Designing a minibinder for a SUF system NifU family protein

A leucine projects from a loop, right beside a cysteine, on our target, a SUF system NifU family Fe-S cluster assembly protein from Bacteria candidate phyla.

Target sequence: MSIYQEIILDHFQQPRNAGNIKNPTKTTTVNNSLCGDKIKMDICIKGDKIIDIKFFGKGCVISQASASLLTEHAKGKTKQELKKMTKTDIINLLKIDLGPNRIKCALLPLEALHKLLIE

Starting binder, 90 residues: GPSVLEAARELAAAIEEGGLTFITDGQIEFVLEAAEDIDEGKPGLEFLKEQLFVTADNILEDAEEFSDDRAGIEEVRRIIERAKRAARAQ

The two are predicted to dock like this:
């Protein structure tokens, strides 16, 4: 097993930023109706920055690990920085090869984050 | 031949017996629900089949990615193929 696979399993088993924010600035839920993956994401925004972010999810190891990695990356970043994130950025956080269906799992948390940043 | 739900239950058992802890309860529940709905003749059969196939394929891919147990992976593969065959016969 590669170090990257071990990192993914670690973020799955010990998710960073798991939970709910009591009085979030914004909250959303996204799902994949084909595989049943679901991500709820809460953020707190102060000025242009994400000062807190949490998620609660149900689904595959890839979607859960992606949410953990993404929320760890996003804390402290500006809305503009996060709006620019793409599929390539998510692939770079995970560092393993993914087929088309697993890419959908990996992108679900980014979909949630982008929904939260829409005004 | 065996029902889709029977094959899905065999899959769940093989995952547990193989110690594939990275396959989540949510994935297993989703496969079991889709399989049961197919066997019961619930509306939207083609969508239910797609849910089963996509989720089962994701399970196999996670097993291939995160397990070193080649025999366990092959058992999971065989059960998934049986479940798909049963669903196609609906």

The binder's second and third helices surround that leucine, L34. The third also runs past target R102 to a hydrophobic patch formed by target I8, L9, V61 and I62. Each mutant alters the incumbent, the best binder so far. Every structure and every gain, loss or tie is a computational estimate rather than a measurement.

1. Problem: Binder F22 touches target L9, E65 meets target Q5 and I96, and F66 covers the hydrophobic patch. What do F22M, E65D and F66D do to binding? Solution: They greatly weaken predicted binding. The binder shifts, and none of the new residues holds a steady contact. Lost hydrophobic packing is a likely cause.

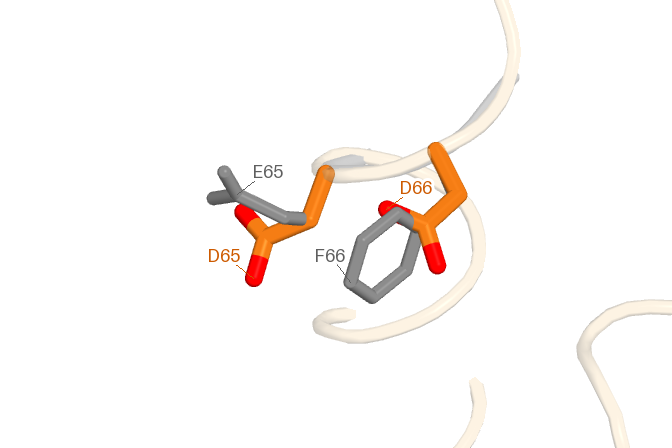
F66D and E65D, with the old binder laid onto the new pose, old side chains gray, new ones orange and no target residue (blue elsewhere) near enough to draw. Here and below, any dashes link polar atoms that lie close in one sampled model; a bond that most other predictions lack is treated as absent in the text.

2. Problem: Binder F30 lies against target L34 to G36, Q51 hydrogen-bonds to the target's S33 backbone, and F66 covers the patch. Should we expect F30Y, Q51A and F66D to keep, gain or lose binding? Solution: A large loss is likely. No reliable pose emerges, perhaps because alanine cannot make that hydrogen bond and aspartate suits a greasy surface poorly.

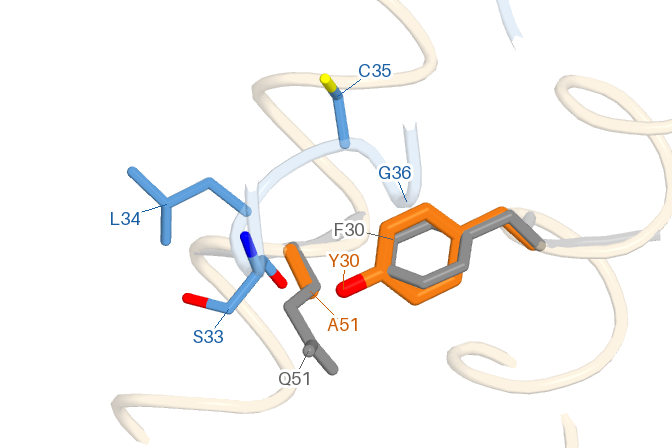
F30Y and Q51A, laid onto the earlier pose, beside target S33 to G36.

3. Problem: Binder G26 has no steady partner, F30 rests on the L34 loop, and E61 touches target R102. Is the G26D, F30H, E61D mutant predicted to bind more strongly? Solution: Yes, and it becomes the incumbent. D26 meets target K58 and hydrogen-bonds to the G59 backbone, H30 bonds to the target's L34 backbone, and D61 stays against R102. Pairing exposed backbone with polar side chains may explain the gain.

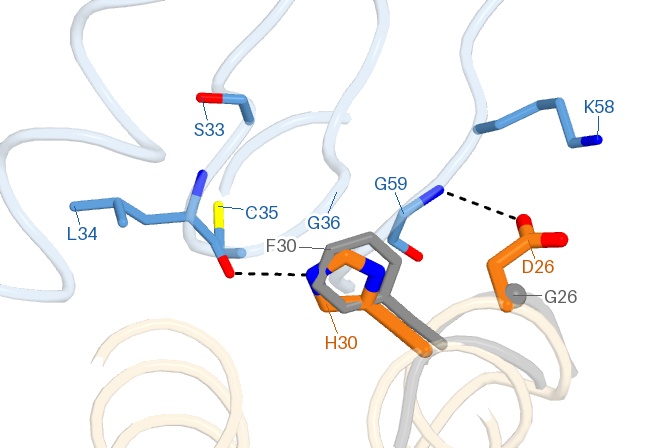
F30H and G26D with target L34, C35, K58 and G59.

4. Problem: Binder Q27 touches target C60, Q51 holds target S33 and L34, and D57 grazes target N101. What do Q27D, Q51L and D57Q do to binding? Solution: Predicted binding falls sharply, with no dependable pose. Leucine cannot replace glutamine's hydrogen bond, which may contribute.

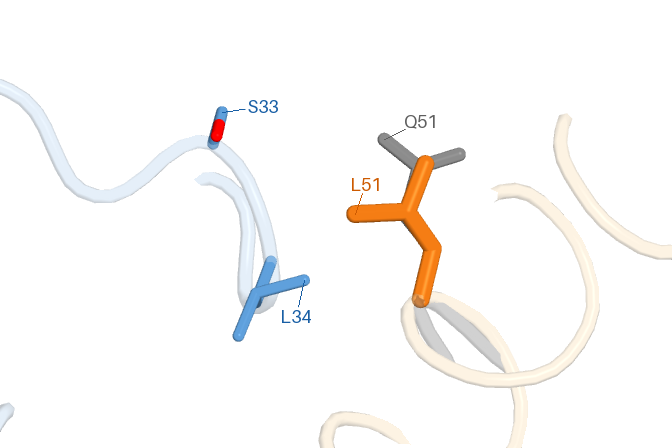
Q51L, laid onto the earlier pose, near target S33 and L34.

5. Problem: Binder T24 nestles against target F12, G59 and C60, bonding to the G59 backbone. Q51 bonds to target S33, and N58 skims target R102 and its neighbours. Would T24F, Q51V and N58M keep, gain or lose binding? Solution: They probably lose a great deal. The binder finds no convincing placement, plausibly because hydrogen bonds to both target loops are removed.

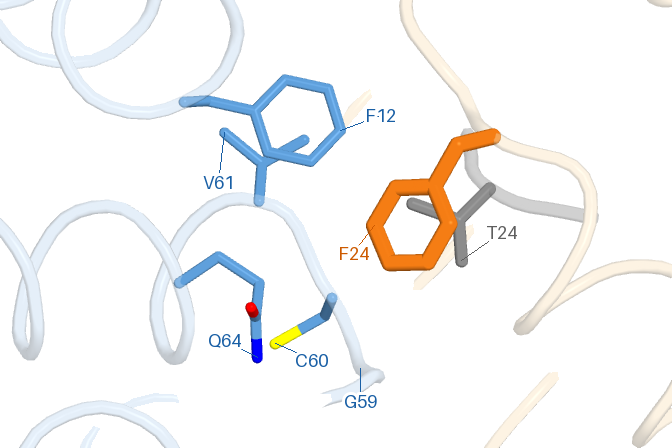
T24F among target F12, G59, C60, V61 and Q64.

6. Problem: Binder D26 meets target K58 and G59, D57 grazes target N101, and D62 touches target V61 and forms a salt bridge with R102. Is the D26W, D57Y, D62T mutant predicted to bind more strongly? Solution: No, it appears far weaker. W26 bonds to the target's G36 backbone and Y57 stays peripheral, but T62 loses the salt bridge and binder T55 loses its bond to L34. Removing acids near the target's positive charges probably hurts.

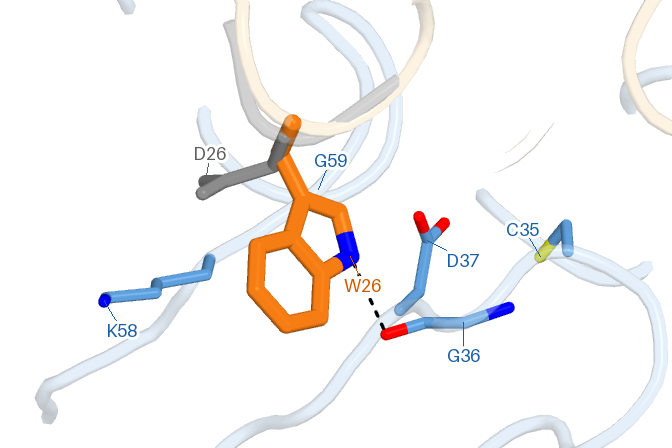
D26W beside target G36, K58 and G59.

7. Problem: Binder H30 bonds to the target's L34 backbone and touches C35 and G36, while D57 grazes target N101. What do H30M and D57N do to binding? Solution: Nothing notable; predicted binding holds steady and the incumbent stays. M30 touches only target C35, N57 has no steady partner, and binder N58 settles against R102 as E65 loses a salt bridge to it. The histidine's hydrogen bond seems dispensable.

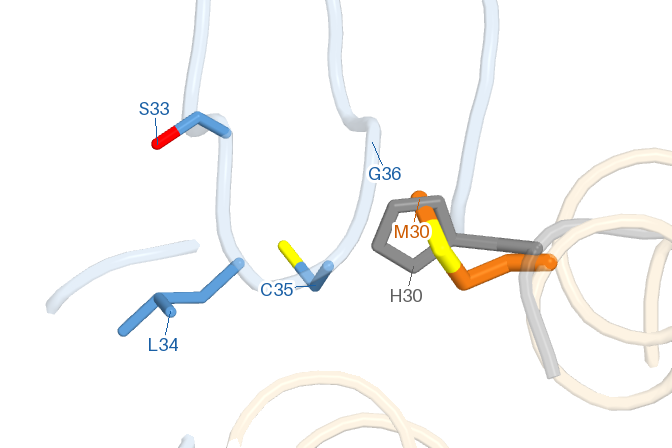
H30M beside target S33 to G36.

8. Problem: Binder T55 bonds to the target's L34 backbone, and D61 touches target R102. Is the T55M, D61E mutant expected to keep, gain or lose binding? Solution: It likely keeps it, and the incumbent stands. M55 lies against target C35, E61 still touches R102, and binder H30 moves its hydrogen bond to the C35 backbone. New packing may offset the lost threonine bond.

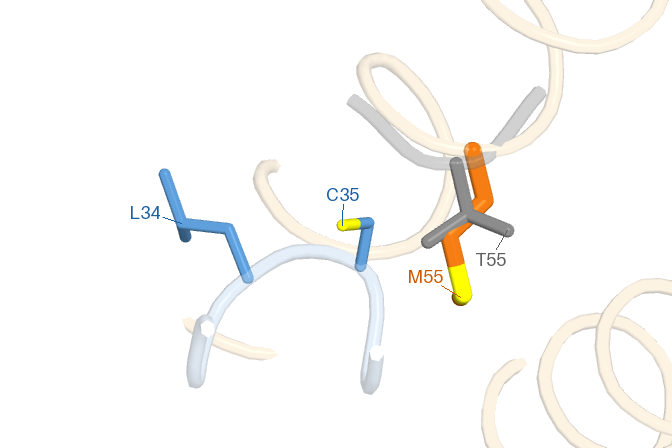
T55M with target L34 and C35.

9. Problem: Binder Q51 holds target S33 and L34, while F66 spans the patch. Are Q51G and F66M predicted to strengthen binding? Solution: No, it appears much weaker. G51 only brushes L34, M66 reaches just target Q5 and I8, and binder V54 and T55 lose their hold on L34. Both ends of the interface seem to loosen.

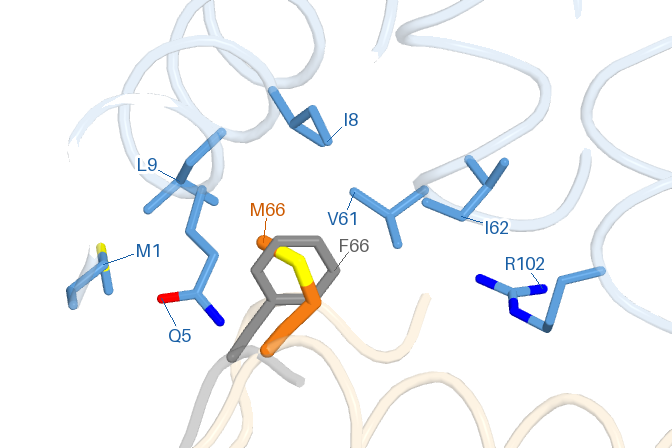
F66M with target Q5, I8, L9, V61 and I62.

10. Problem: Binder F47 leans on target S33 and L34, and F66 fills the patch. What do F47H and F66W do to binding? Solution: They weaken modelled binding. H47 hardly reaches the loop, W66 misses target I62, and binder D62 and E65 lose some packing. Histidine may be too small for its site, or tryptophan too bulky for the patch.

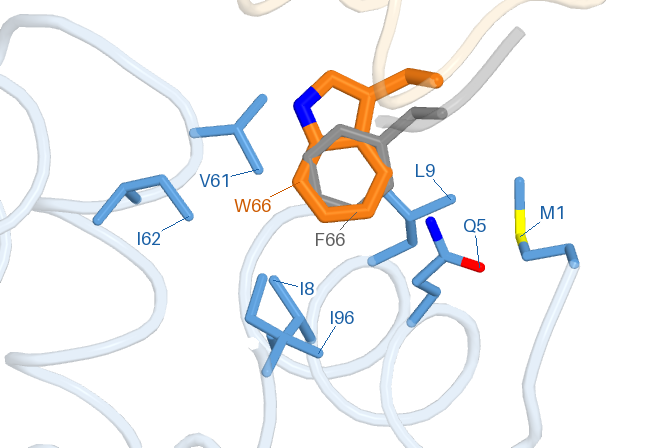
F66W with target Q5, I8, L9, V61 and I62.

11. Problem: Binder G72 and I80, in the fourth helix, make no steady target contact. Should G72A and I80V keep, gain or lose binding? Solution: They likely keep it, and neither is adopted. The new residues also lack target partners, which probably explains the tie.

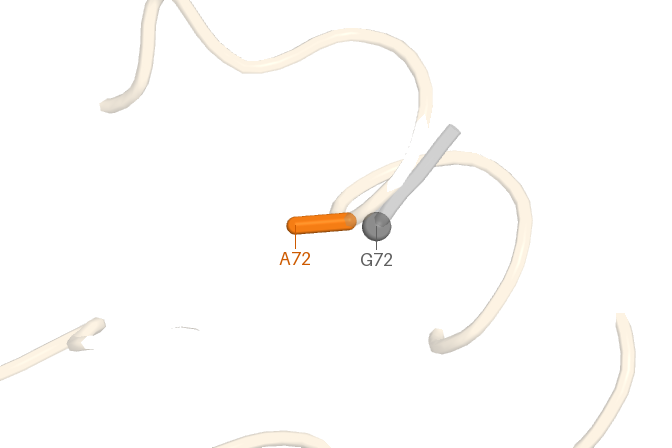
G72A, with no target residue near enough to draw.

12. Problem: Binder E50 touches target L34, while loop residues D68 and Q90 have no steady partners. Is the E50R, D68E, Q90N mutant predicted to bind more strongly? Solution: Yes, and it becomes the incumbent. R50 still rests on L34, E68 brushes target M1, and N90 remains free. These contacts do not explain the gain.

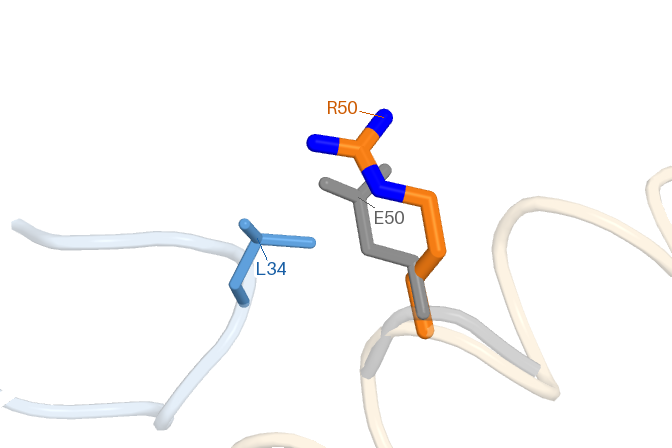
E50R beside target L34.

13. Problem: Binder F47 leans on target S33 and L34, and N58 on target R102. What do F47Y and N58F do to binding? Solution: They weaken predicted binding. Y47 hydrogen-bonds to S33 and F58 spreads over target C35, N101, R102 and C105, although binder E65 loses packing on target Q5. The contacts offer no clear reason for the loss.

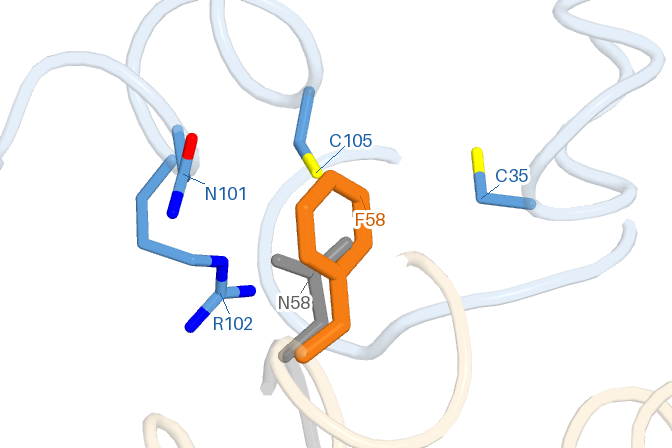
N58F among target C35, N101, R102 and C105.

14. Problem: Binder F47 leans on the same loop, while E65 bonds to target Q5 and touches I96. Would you expect F47Y and E65R to keep, gain or lose binding? Solution: A gain is likely, and both enter the incumbent. Y47 bonds to target S33, R65 bonds to the target's D97 backbone, and binder D61 gains a salt bridge with target R102. These links may outweigh repulsion between R65 and R102. Since mutant 13 shares F47Y, its loss now points toward N58F.

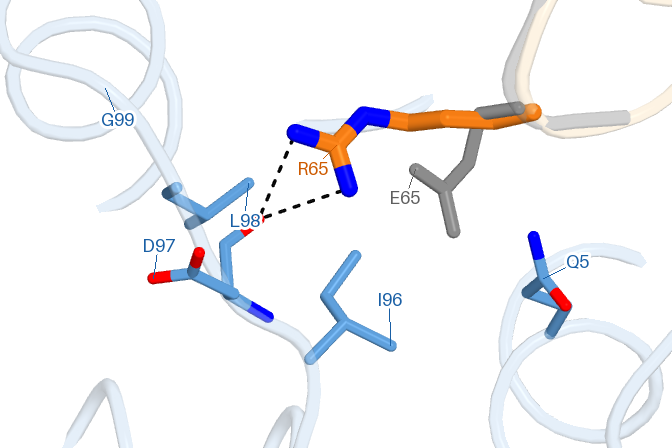
E65R with target Q5 and I96 to G99.

15. Problem: Binder Q27 touches target G59 and C60, D61 pairs with target R102, and F66 covers the patch. Are Q27R, D61K and F66R predicted to strengthen binding? Solution: No, it appears far weaker, and no trustworthy pose forms. Lysine could repel R102, and arginine's charge is probably costly to bury in the patch.

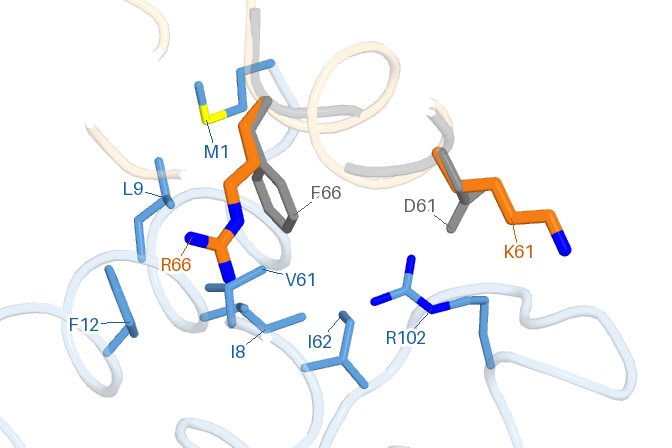
F66R and D61K, laid onto the earlier pose, near target I8, L9, V61, I62 and R102.

16. Problem: Binder D62 touches target V61 and pairs with R102, while F66 occupies the patch. What do D62Q and F66E do to binding? Solution: Computed binding drops steeply, leaving the pose uncertain. Neutralizing a salt bridge partner and charging a hydrophobic anchor probably both contribute.

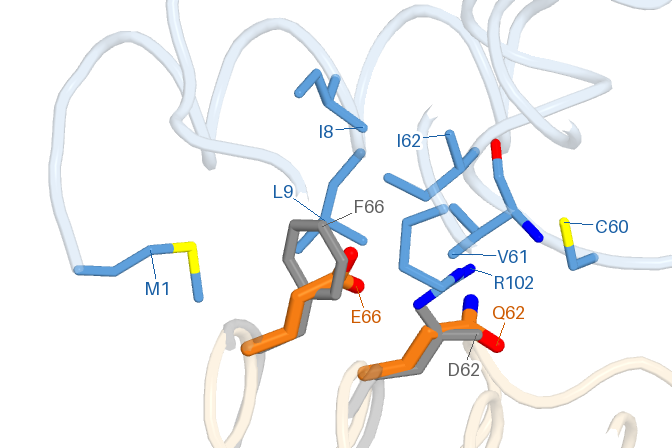
F66E and D62Q, laid onto the earlier pose, near target I8, L9, V61, I62 and R102.

17. Problem: Binder F22 touches target L9, D26 meets target K58 and G59, and R65 bonds to target Q5 and D97. Is the F22Y, D26R, R65E mutant expected to keep, gain or lose binding? Solution: It likely loses binding. Y22 keeps L9, R26 bonds to target G36 instead of G59, E65 resumes its starting contacts, and binder D61 loses its salt bridge. That loss, or a positive charge beside K58, may be responsible.

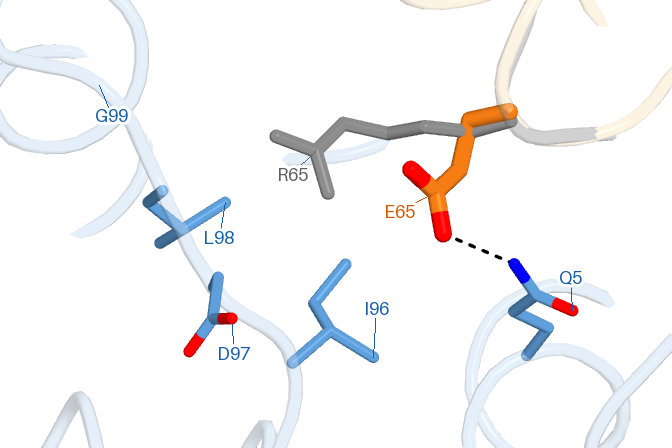
R65E with target Q5 and I96 to G99.

18. Problem: Binder D26 meets target K58 and G59, R50 rests on target L34, and D61 pairs with target R102. Is the D26Y, R50L, D61Q mutant predicted to bind more strongly? Solution: No, it appears weaker. Y26 keeps K58 but drops the G59 bond, L50 stays on L34, and Q61 trades the salt bridge for a hydrogen bond. Losing the acids is a plausible cause.

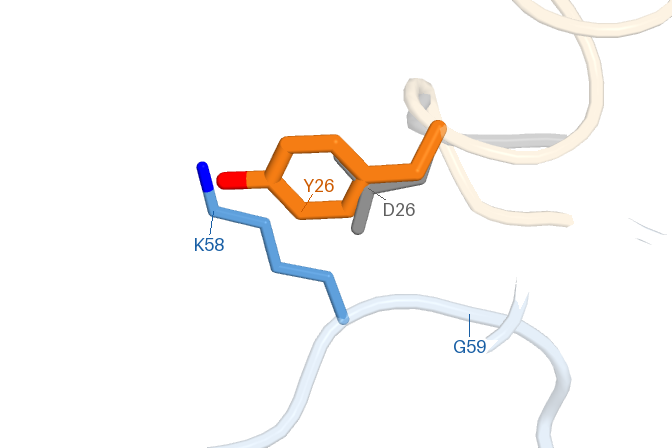
D26Y beside target K58 and G59.

The best design is mutant 14, predicted to bind far better than the start. It carries G26D, F30H, F47Y, E50R, E61D, E65R, D68E and Q90N.

Final sequence: GPSVLEAARELAAAIEEGGLTFITDDQIEHVLEAAEDIDEGKPGLEYLKRQLFVTADNILDDAERFSEDRAGIEEVRRIIERAKRAARAN

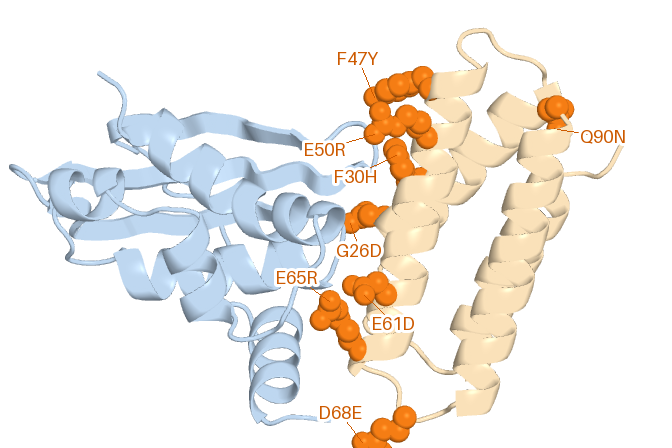
The final complex, with the target pale blue, the binder pale orange and side chains that differ from the start as orange spheres.

What does this target want? Mutations always come in groups here, so each preference is an inference. The predictions favor phenylalanine at binder position 66 on the hydrophobic patch, acids at 61 and 62 facing target R102, and aspartate at 26 beside target K58. They also favor hydrogen bonds to the target's loops, from binder T24 and D26 to G59, and from binder Q51 and Y47 to S33. Binder R50 and V54 pack around target L34, and R65 reaches the target's D97 backbone. Binder positions 30 and 55 appear to tolerate methionine.

The predictions disfavor replacing binder F66, especially with a charged residue, and giving up Q51, D62 or D26. Charges at binder position 27 and phenylalanine at 24 or 58 also accompany predicted losses, even where the larger side chain touches more of the target.